# Shaping a nanobody against the SET domain of mouse KMT2E

The target is the SET domain of mouse inactive histone-lysine N-methyltransferase 2E (KMT2E). The site spans several strands and their neighboring loops, where a hydrophobic patch and exposed backbone lie among charged side chains.

Target sequence: PPVESHIQKNKKILKSAKDLPPDALIIEYRGKFMLREQFEANGYFFKRPYPFVLFYSKFHGLEMCVDARTFGNEARFIRRSCTPNAEVRHEIEEGTIHLYIYSIQSIPKGTEITIAFD

The binder is a 123-residue nanobody that starts as: EVQLVESGGGLVQPGGSLRLSCAASGFEIELYFMSWVRQAPGKGLEWIGRISNDGSTKYNPSLKSLVTISRDNSKNTLYLQMNSLRAEDTATYYCARARGGHSGGTIEGLGYWGQGTTVTVSS

Modelled complex:
């Protein structure tokens, strides 16, 4: 696989396992999909940040989130950066939305993979 | 340079099986969605299926029972296994790489194509 998780300073992070060109498919962000307002209404979200939750707004103006706290994959360990080297894109497959992490520049082997802040 | 070269086509009798290969160069197939598409003589393009970077597959529902897509990342090669072939499966078969941001589930999302290999199913 093009990415692997590592322990660094007691946190898991994602690093590239090989040199990646721009526009390479890295990993699907898997989890429980819901509208952002459903997520916010369901929890006491004012208590804490949500490190295993991805917010996404580029599908027909809907504010969505993917909650990877209980059901998800290694994509949930991706960190945020002001200078990201990857981004989230969506695909529709048989009426179901999927979120994928793609490189947006060359990423040398061993480099941490990051996406923009929400 | 990105290249896709299909092989393994030829003449086969109805009910027969055939495995097509697609040798890729200039990129690593595990970093993209990869697809198979066919075109029967005088017909439009028909999407067969695609394989994701994690190896998961999706297929055209009308062909799902007849085909299997697989790959060997160490040989950078994509495969299409076809079984129980019929005369209507006569076509040129293409492998293709999806454009970035596309799942390979539509023909319009495919950005690089091979030249194709011809399969003829005939008694």
């Amino acid at each position: 696989p093009p990415v692997e998780s590592h322990i660094q300073k007691n946190k898991k992070i994602l690093k590239s396992a090989k040199d990646l060109p721009p526009d390479a498919l890295i990993i699907e962000y898997r989890g429980k999909f819901m509208l952002r307002e459903q997520f916010e209404a369901n929890g006491y979200f004012f208590k804490r940040p949500y490190p295993f939750v991805l917010f996404y707004s580029k599908f027909h103006g809907l504010e969505m989130c993917v909650d990877a706290r209980t059901f998800g994959n290694e994509a949930r360990f991706i960190r945020r950066s002001c200078t990201p080297n990857a981004e989230v894109r969506h695909e529709i497959e048989e009426g179901t939305i999927h979120l994928y992490i793609y490189s947006i520049q060359s990423i040398p082997k061993g480099t941490e993979i990051t996406i923009a802040f929400d | 340079e990105v290249q896709l070269v299909e092989s393994g086509g030829g003449l086969v009798q109805p009910g027969g099986s055939l495995r097509l290969s697609c040798a890729a160069s200039g990129f690593e197939i595990e970093l993209y969605f990869m697809s198979w598409v066919r075109q029967a003589p005088g017909k439009g393009l028909e999407w067969i299926g695609r394989i994701s970077n994690d190896g998961s597959t999706k297929y055209n529902p009308s062909l799902k029972s007849l085909v299997t897509i697989s790959r060997d990342n160490s040989k950078n090669t994509l495969y299409l296994q076809m079984n129980s072939l019929r005369a209507e499966d006569t076509a040129t078969y293409y492998c293709a790489r999806a454009r970035g941001g596309h799942s390979g589930g539509t023909i319009e999302g495919l950005g690089y194509w091979g030249q194709g290999t011809t399969v003829t199913v005939s008694s």

All structures and binding outcomes here are computed predictions, with no affinity measurements behind them. Residues are numbered sequentially along each chain, not by an antibody scheme. Each step makes one or two substitutions in the current lead, the best design so far, and is compared with that lead.

## The central strands and their rim

Step 1 is Phe33Tyr/Arg50Gly. The binder's Phe33, in CDR1, rests against target Leu25 and Tyr100, while its Arg50, in CDR2, forms a salt bridge with target Glu93. With both substitutions applied, predicted binding is greatly reduced, and the starting design stays.

The variant cannot be placed reliably on the target, so there are no new contacts to read. Glycine gives up the salt bridge, and tyrosine brings a hydroxyl into a hydrophobic contact. Either could be responsible.

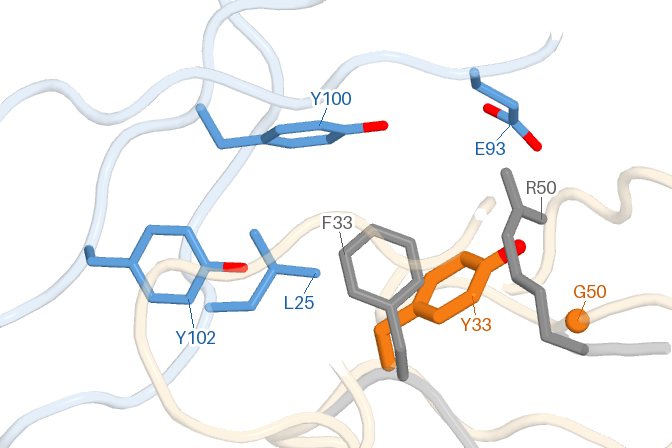
Phe33Tyr/Arg50Gly, with old side chains in gray, new ones in orange, and target Leu25, Glu93, Tyr100 and Tyr102 in blue. Here and below, any dashes link polar atoms that lie close in one sampled model; the text goes by what most predictions agree on, which may be fewer bonds.

Step 2, Glu30Met, replaces a CDR1 residue that pairs with target Lys18. Carrying it, the binder is expected to bind much like the current lead, and the substitution is not kept.

Methionine lies against target Pro1 instead, and binder Ser103 loses contact with target Glu93. The new nonpolar contact may offset the lost salt bridge, or that bridge may matter little because binder Glu28 also pairs with the same lysine.

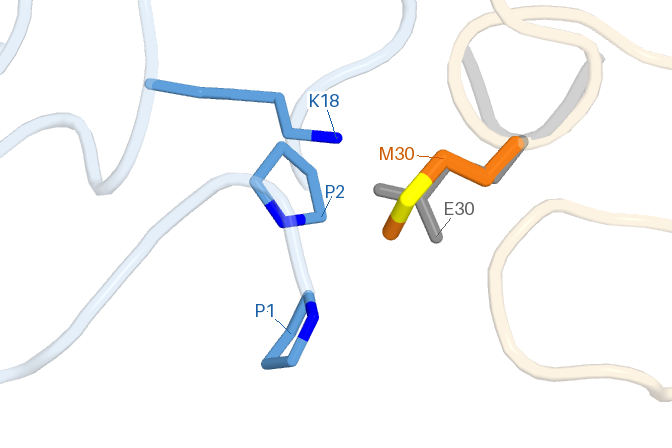
Glu30Met beside target Pro1, Pro2 and Lys18.

Step 3 is Ser52Asp in CDR2, where the serine only grazes target Leu25. The computed verdict is detrimental, so the serine stays.

No dependable pose emerges. A plausible reason is that a carboxylate next to a leucine sheds some of its water without gaining a charged partner.

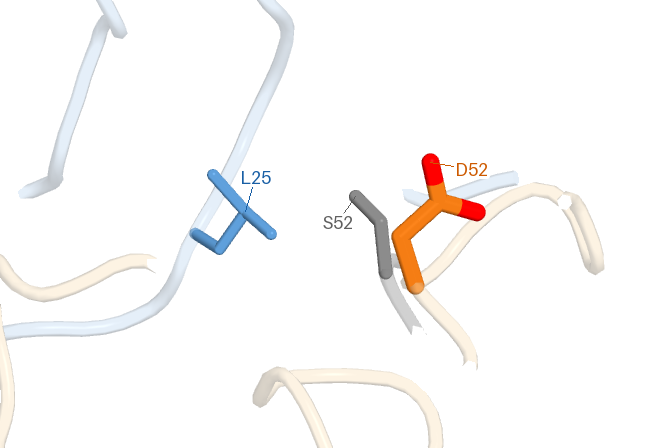
Ser52Asp next to target Leu25.

Step 4, Lys58Tyr, changes a CDR2 residue that scarcely reaches target Glu93, Glu94 and His98. Following this substitution, the binder is predicted to bind more strongly, and it becomes the current lead.

The tyrosine lies against target Glu93 and Glu94, and its broad ring probably covers them better than the flexible lysine does. Elsewhere, binder Glu30 meets target Pro1, and binder Gly101 gains a backbone-to-backbone hydrogen bond with target Asp23. Less favorably, binder Asp54 approaches the like-charged target Glu28, and binder Ser103 leaves target Glu93. The gain may therefore reflect a wider adjustment of the interface.

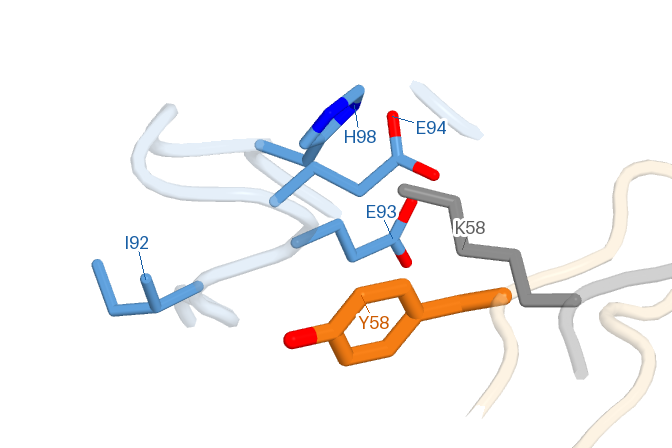
Lys58Tyr with target Ile92, Glu93, Glu94 and His98.

Step 5 is Phe33Tyr/Arg50Tyr, altering the binder's ring on target Leu25 and Tyr100 and its salt bridge to target Glu93. With this pair in place, modelled binding falls sharply, and the lead is unchanged.

The variant has no trustworthy pose. A large neutral residue at position 50 evidently does not rescue the combination, which hints that the charge matters. However, Phe33Tyr is present here as in step 1 and could explain both results.

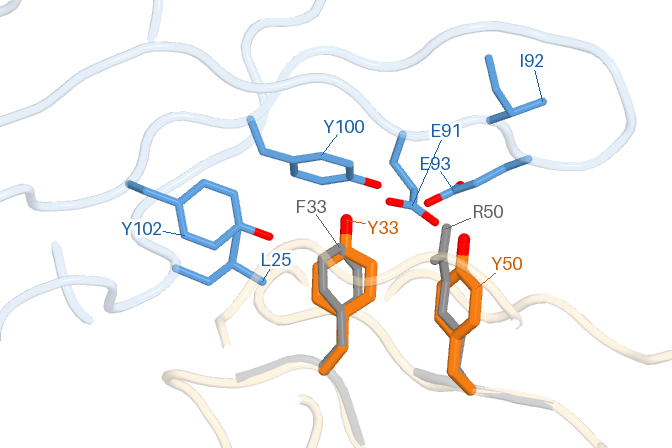
Phe33Tyr/Arg50Tyr laid onto the earlier design's pose, near target Leu25, Glu91, Glu93 and Tyr100.

## Exposed backbone and the hydrophobic patch

Step 6 is Asn53Trp in CDR2. The asparagine hydrogen-bonds to the backbone of target Leu25 and Ile26 and also nestles against that leucine. Carrying tryptophan, the binder is predicted to bind far worse than the current lead, so Asn53 is retained.

The bound arrangement is uncertain. A small amide can both donate and accept hydrogen bonds close to a backbone, whereas a bulky indole probably neither fits nor reproduces those bonds.

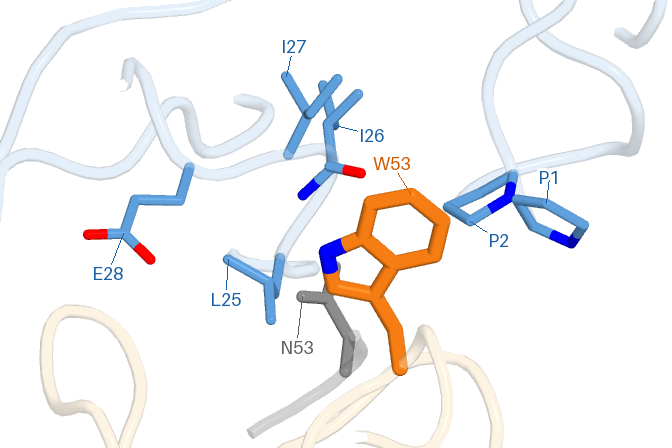
Asn53Trp with target Pro1, Pro2 and the stretch from Leu25 to Glu28.

Step 7 is Gly101Tyr in CDR3, where the glycine backbone bonds to that of target Asp23. The prediction marks this substitution as detrimental, and it is dropped.

Tyrosine leans on target Arg89, but the backbone bond is gone. Glycine allows conformations and close approaches that other residues resist, and the bond may depend on that freedom.

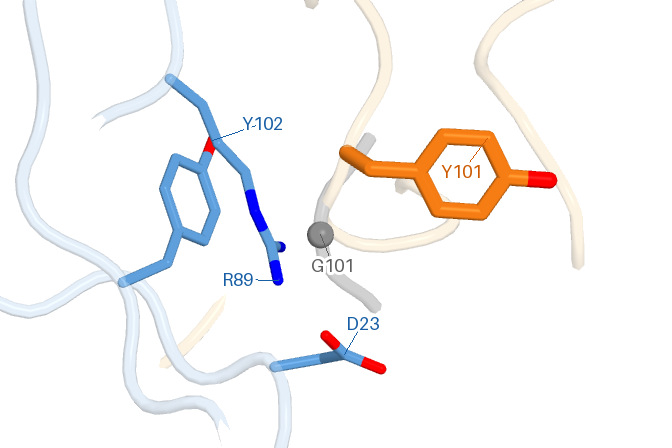
Gly101Tyr among target Asp23, Arg89 and Tyr102.

Step 8 is Leu31Phe/Gly105Thr. Leu31, in CDR1, sits among target Pro2, Leu20, Pro21 and Ala24 and shares a backbone hydrogen bond with target Leu25. Gly105, in CDR3, has no lasting contact with the target. Following these substitutions, the binder is expected to bind more weakly, and neither is kept.

Phenylalanine preserves the leucine's contacts and adds target Lys18. Binder Asp54 is no longer close to target Glu28, but binder Gly101 loses its bond to target Asp23. The larger ring may nudge the binder out of position, although the threonine could also contribute.

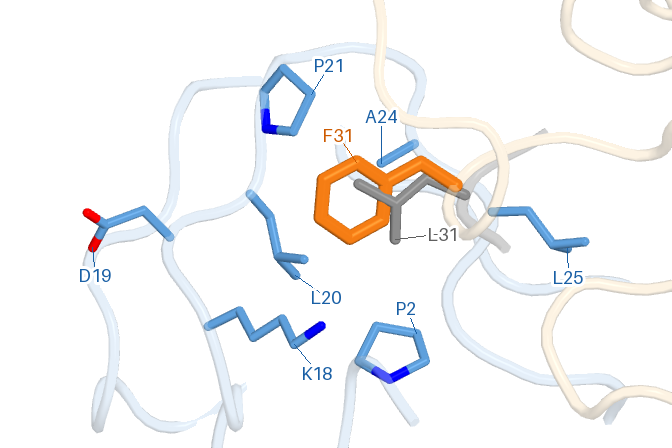
Leu31Phe amid target Pro2, Lys18, Leu20, Pro21, Ala24 and Leu25.

## The charged flanks

Step 9, Arg50Tyr/Asp54Pro, changes two CDR2 residues. Binder Arg50 pairs with target Glu93, and binder Asp54 pairs with target Arg30 while lying near target Glu28. With both applied, predicted binding is much reduced, and the lead stands.

No reliable pose is available. Removing two salt bridges likely outweighs any relief from charge repulsion, and proline may also distort the loop. The two substitutions cannot be judged separately.

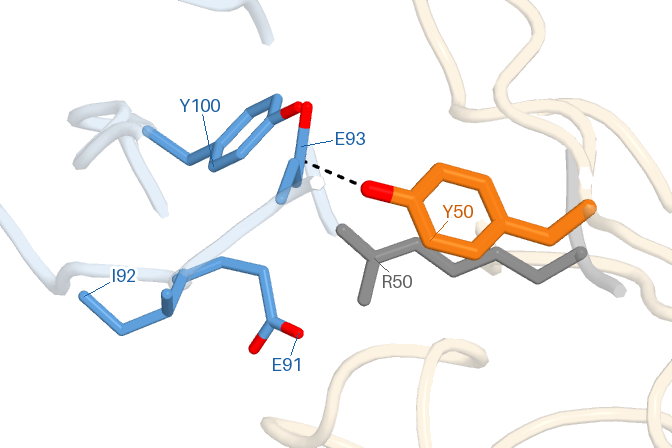
Arg50Tyr facing target Glu91, Ile92, Glu93 and Tyr100.

Step 10 is Glu28Asp/Tyr58Arg. The binder's Glu28, in CDR1, forms a salt bridge with target Lys18, and its Tyr58 covers target Glu93 and Glu94. Carrying this pair, the binder is predicted to bind better than the current lead and takes its place.

Asp28 keeps the bridge with a shorter side chain. Arg58 forms a salt bridge with target Glu93 and a hydrogen bond with target His98. Its long reach and positive guanidinium seem well suited to this acidic flank, but this step alone cannot assign the credit.

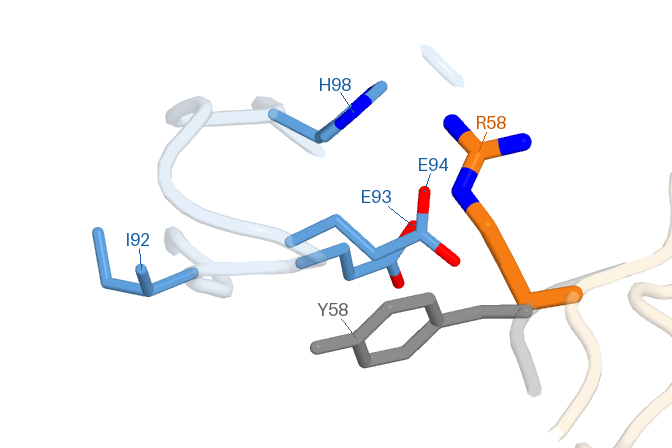
Tyr58Arg with target Ile92, Glu93, Glu94 and His98.

Step 11, Asp28Glu, reverses only the CDR1 substitution, at the aspartate paired with target Lys18. The modelled effect is detrimental, so Asp28 remains.

Glutamate makes the same salt bridge, so the contacts do not explain the difference. The shorter aspartate perhaps loses less freedom on pairing. Because this reversal isolates position 28, it suggests that Asp28 contributes to the gain in step 10.

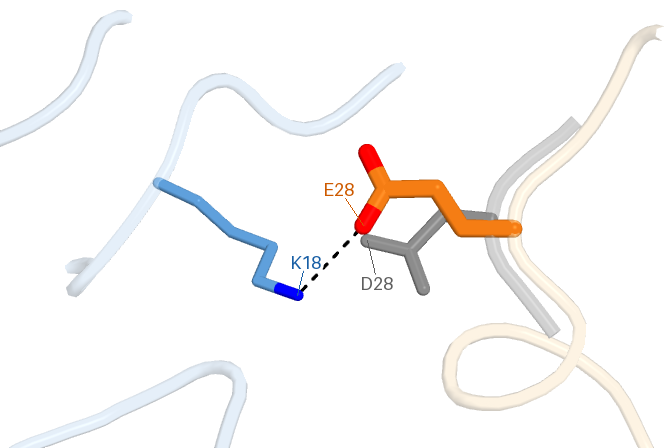
Asp28Glu opposite target Lys18.

## CDR1 at the hydrophobic patch

Step 12 is Leu31Phe alone. The leucine again touches target Pro2, Leu20, Pro21 and Ala24 and bonds to the backbone of target Leu25. Following the substitution, computed binding is far weaker, and leucine stays.

Phenylalanine now touches only target Pro2 and Lys18, and the backbone bond is lost. Binder Asp28 also loses its salt bridge, and binder Glu30 leaves target Pro1 and Pro2. Together with step 8, this suggests that the ring is too bulky for the patch: whether it stays seated or shifts away, other contacts suffer.

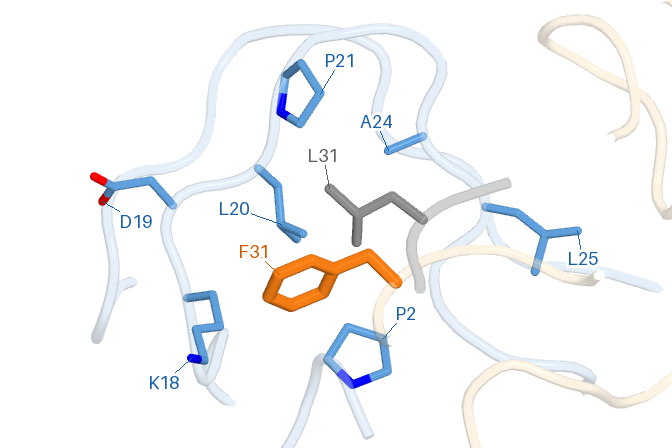
Leu31Phe with target Pro2, Lys18, Leu20, Pro21, Ala24 and Leu25.

## The CDR3 edge

Step 13 is His102Leu. In the current lead, this CDR3 histidine only brushes target Glu91 and Tyr102. With leucine in its place, predicted binding is enhanced, and the variant becomes the current lead.

Leucine makes just a glancing contact with target Tyr102, so the contacts offer no clear explanation. A nonpolar side chain may be easier to shield from water here, or may favor a useful loop shape.

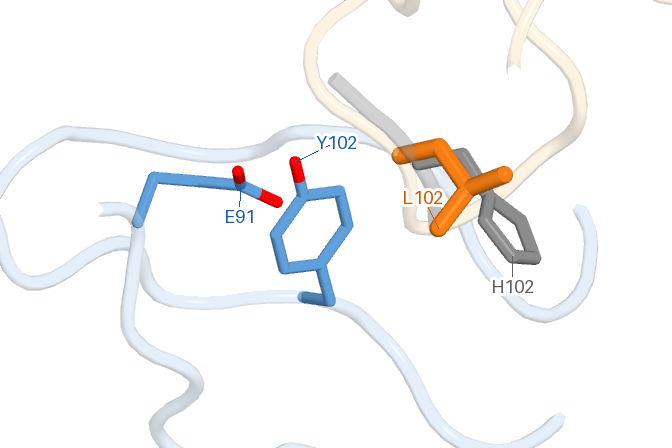
His102Leu near target Glu91 and Tyr102.

Step 14, Gly101Phe, replaces the glycine bonded to the backbone of target Asp23. Carrying it, the binder is expected to bind far worse than the current lead, and glycine is kept.

The ring barely reaches target Arg89 and Glu91. The bond to target Asp23 disappears, and a new backbone hydrogen bond from binder Ser103 to target Glu91 apparently cannot compensate. Both aromatic residues tried here lose the same bond, supporting a role for glycine's size or flexibility.

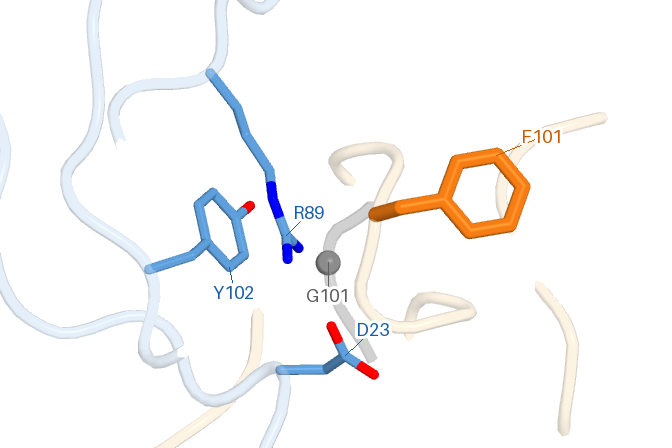
Gly101Phe among target Asp23, Arg89 and Tyr102.

Step 15 is Thr106Ser, at a CDR3 position with no persistent target contact. The computed verdict is inconsequential, and the lead keeps threonine.

Serine does not engage the target either. Removing a methyl group away from the contact surface presumably changes little.

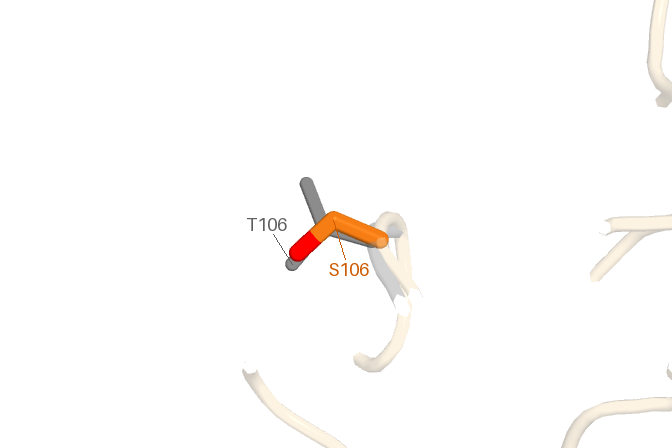
Thr106Ser, with no target residue close enough to be drawn.

## Salt bridges from CDR1 and CDR2

Step 16 is Asp28Glu/Arg58Lys. Binder Asp28 pairs with target Lys18. Binder Arg58 lies along target Glu93 and Glu94, forming a salt bridge with the former and a hydrogen bond with target His98. Following these substitutions, the binder is predicted to bind far more weakly, and the lead is retained.

Binder Glu28 still pairs with target Lys18 and also rests against it, while binder Ser103 gains a backbone hydrogen bond to target Glu91. Lys58, however, hardly reaches target Glu93 and His98. The loss exceeds that from Asp28Glu alone on the previous lead, suggesting that arginine's reach and hydrogen bonding matter beyond its charge.

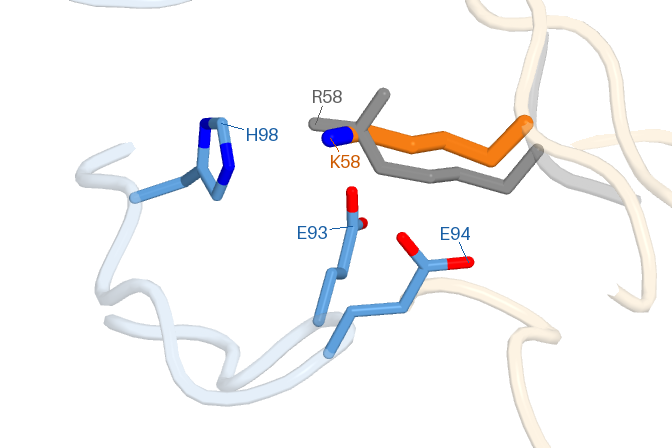
Arg58Lys with target Glu93, Glu94 and His98.

## The whole interface

The best design is the lead from step 13, which differs from the start by Glu28Asp/Lys58Arg/His102Leu. It is predicted to bind far better than the starting nanobody, and its interface is modelled with confidence.

Final sequence: EVQLVESGGGLVQPGGSLRLSCAASGFDIELYFMSWVRQAPGKGLEWIGRISNDGSTRYNPSLKSLVTISRDNSKNTLYLQMNSLRAEDTATYYCARARGGLSGGTIEGLGYWGQGTTVTVSS

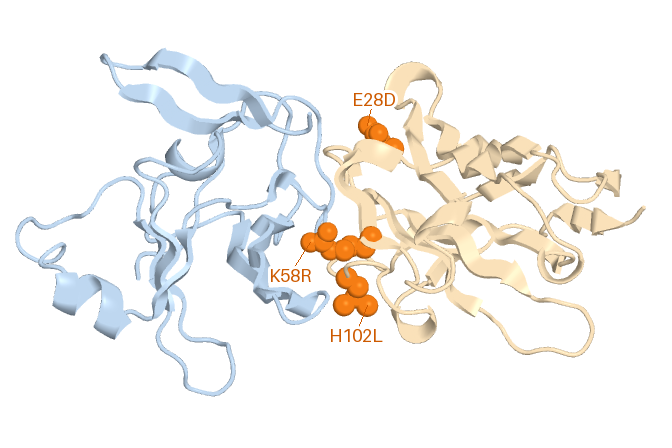
The final complex, with the target in pale blue, the binder in pale orange, and side chains that differ from the start as orange spheres.

At the center, the predictions favor a close fit: binder Leu31 in the hydrophobic patch, the small amide of Asn53 against the target backbone, and Gly101 bonded to target Asp23. Binder Phe33 covers target Leu25 and Tyr100, although it is never varied alone.

On the flanks, they favor complementary charges of suitable length: aspartate over glutamate at binder position 28, facing target Lys18, and arginine over lysine at position 58, facing target Glu93 and His98. The salt bridges from binder Arg50 and Asp54 also seem worth keeping, on the evidence of paired substitutions. At the binder's edge, leucine is preferred to histidine at 102, while positions 30 and 106 tolerate the substitutions tried.

The predictions argue against aromatic bulk at binder positions 31, 53 and 101, against aspartate at 52, and against giving up a backbone hydrogen bond to gain a side-chain contact.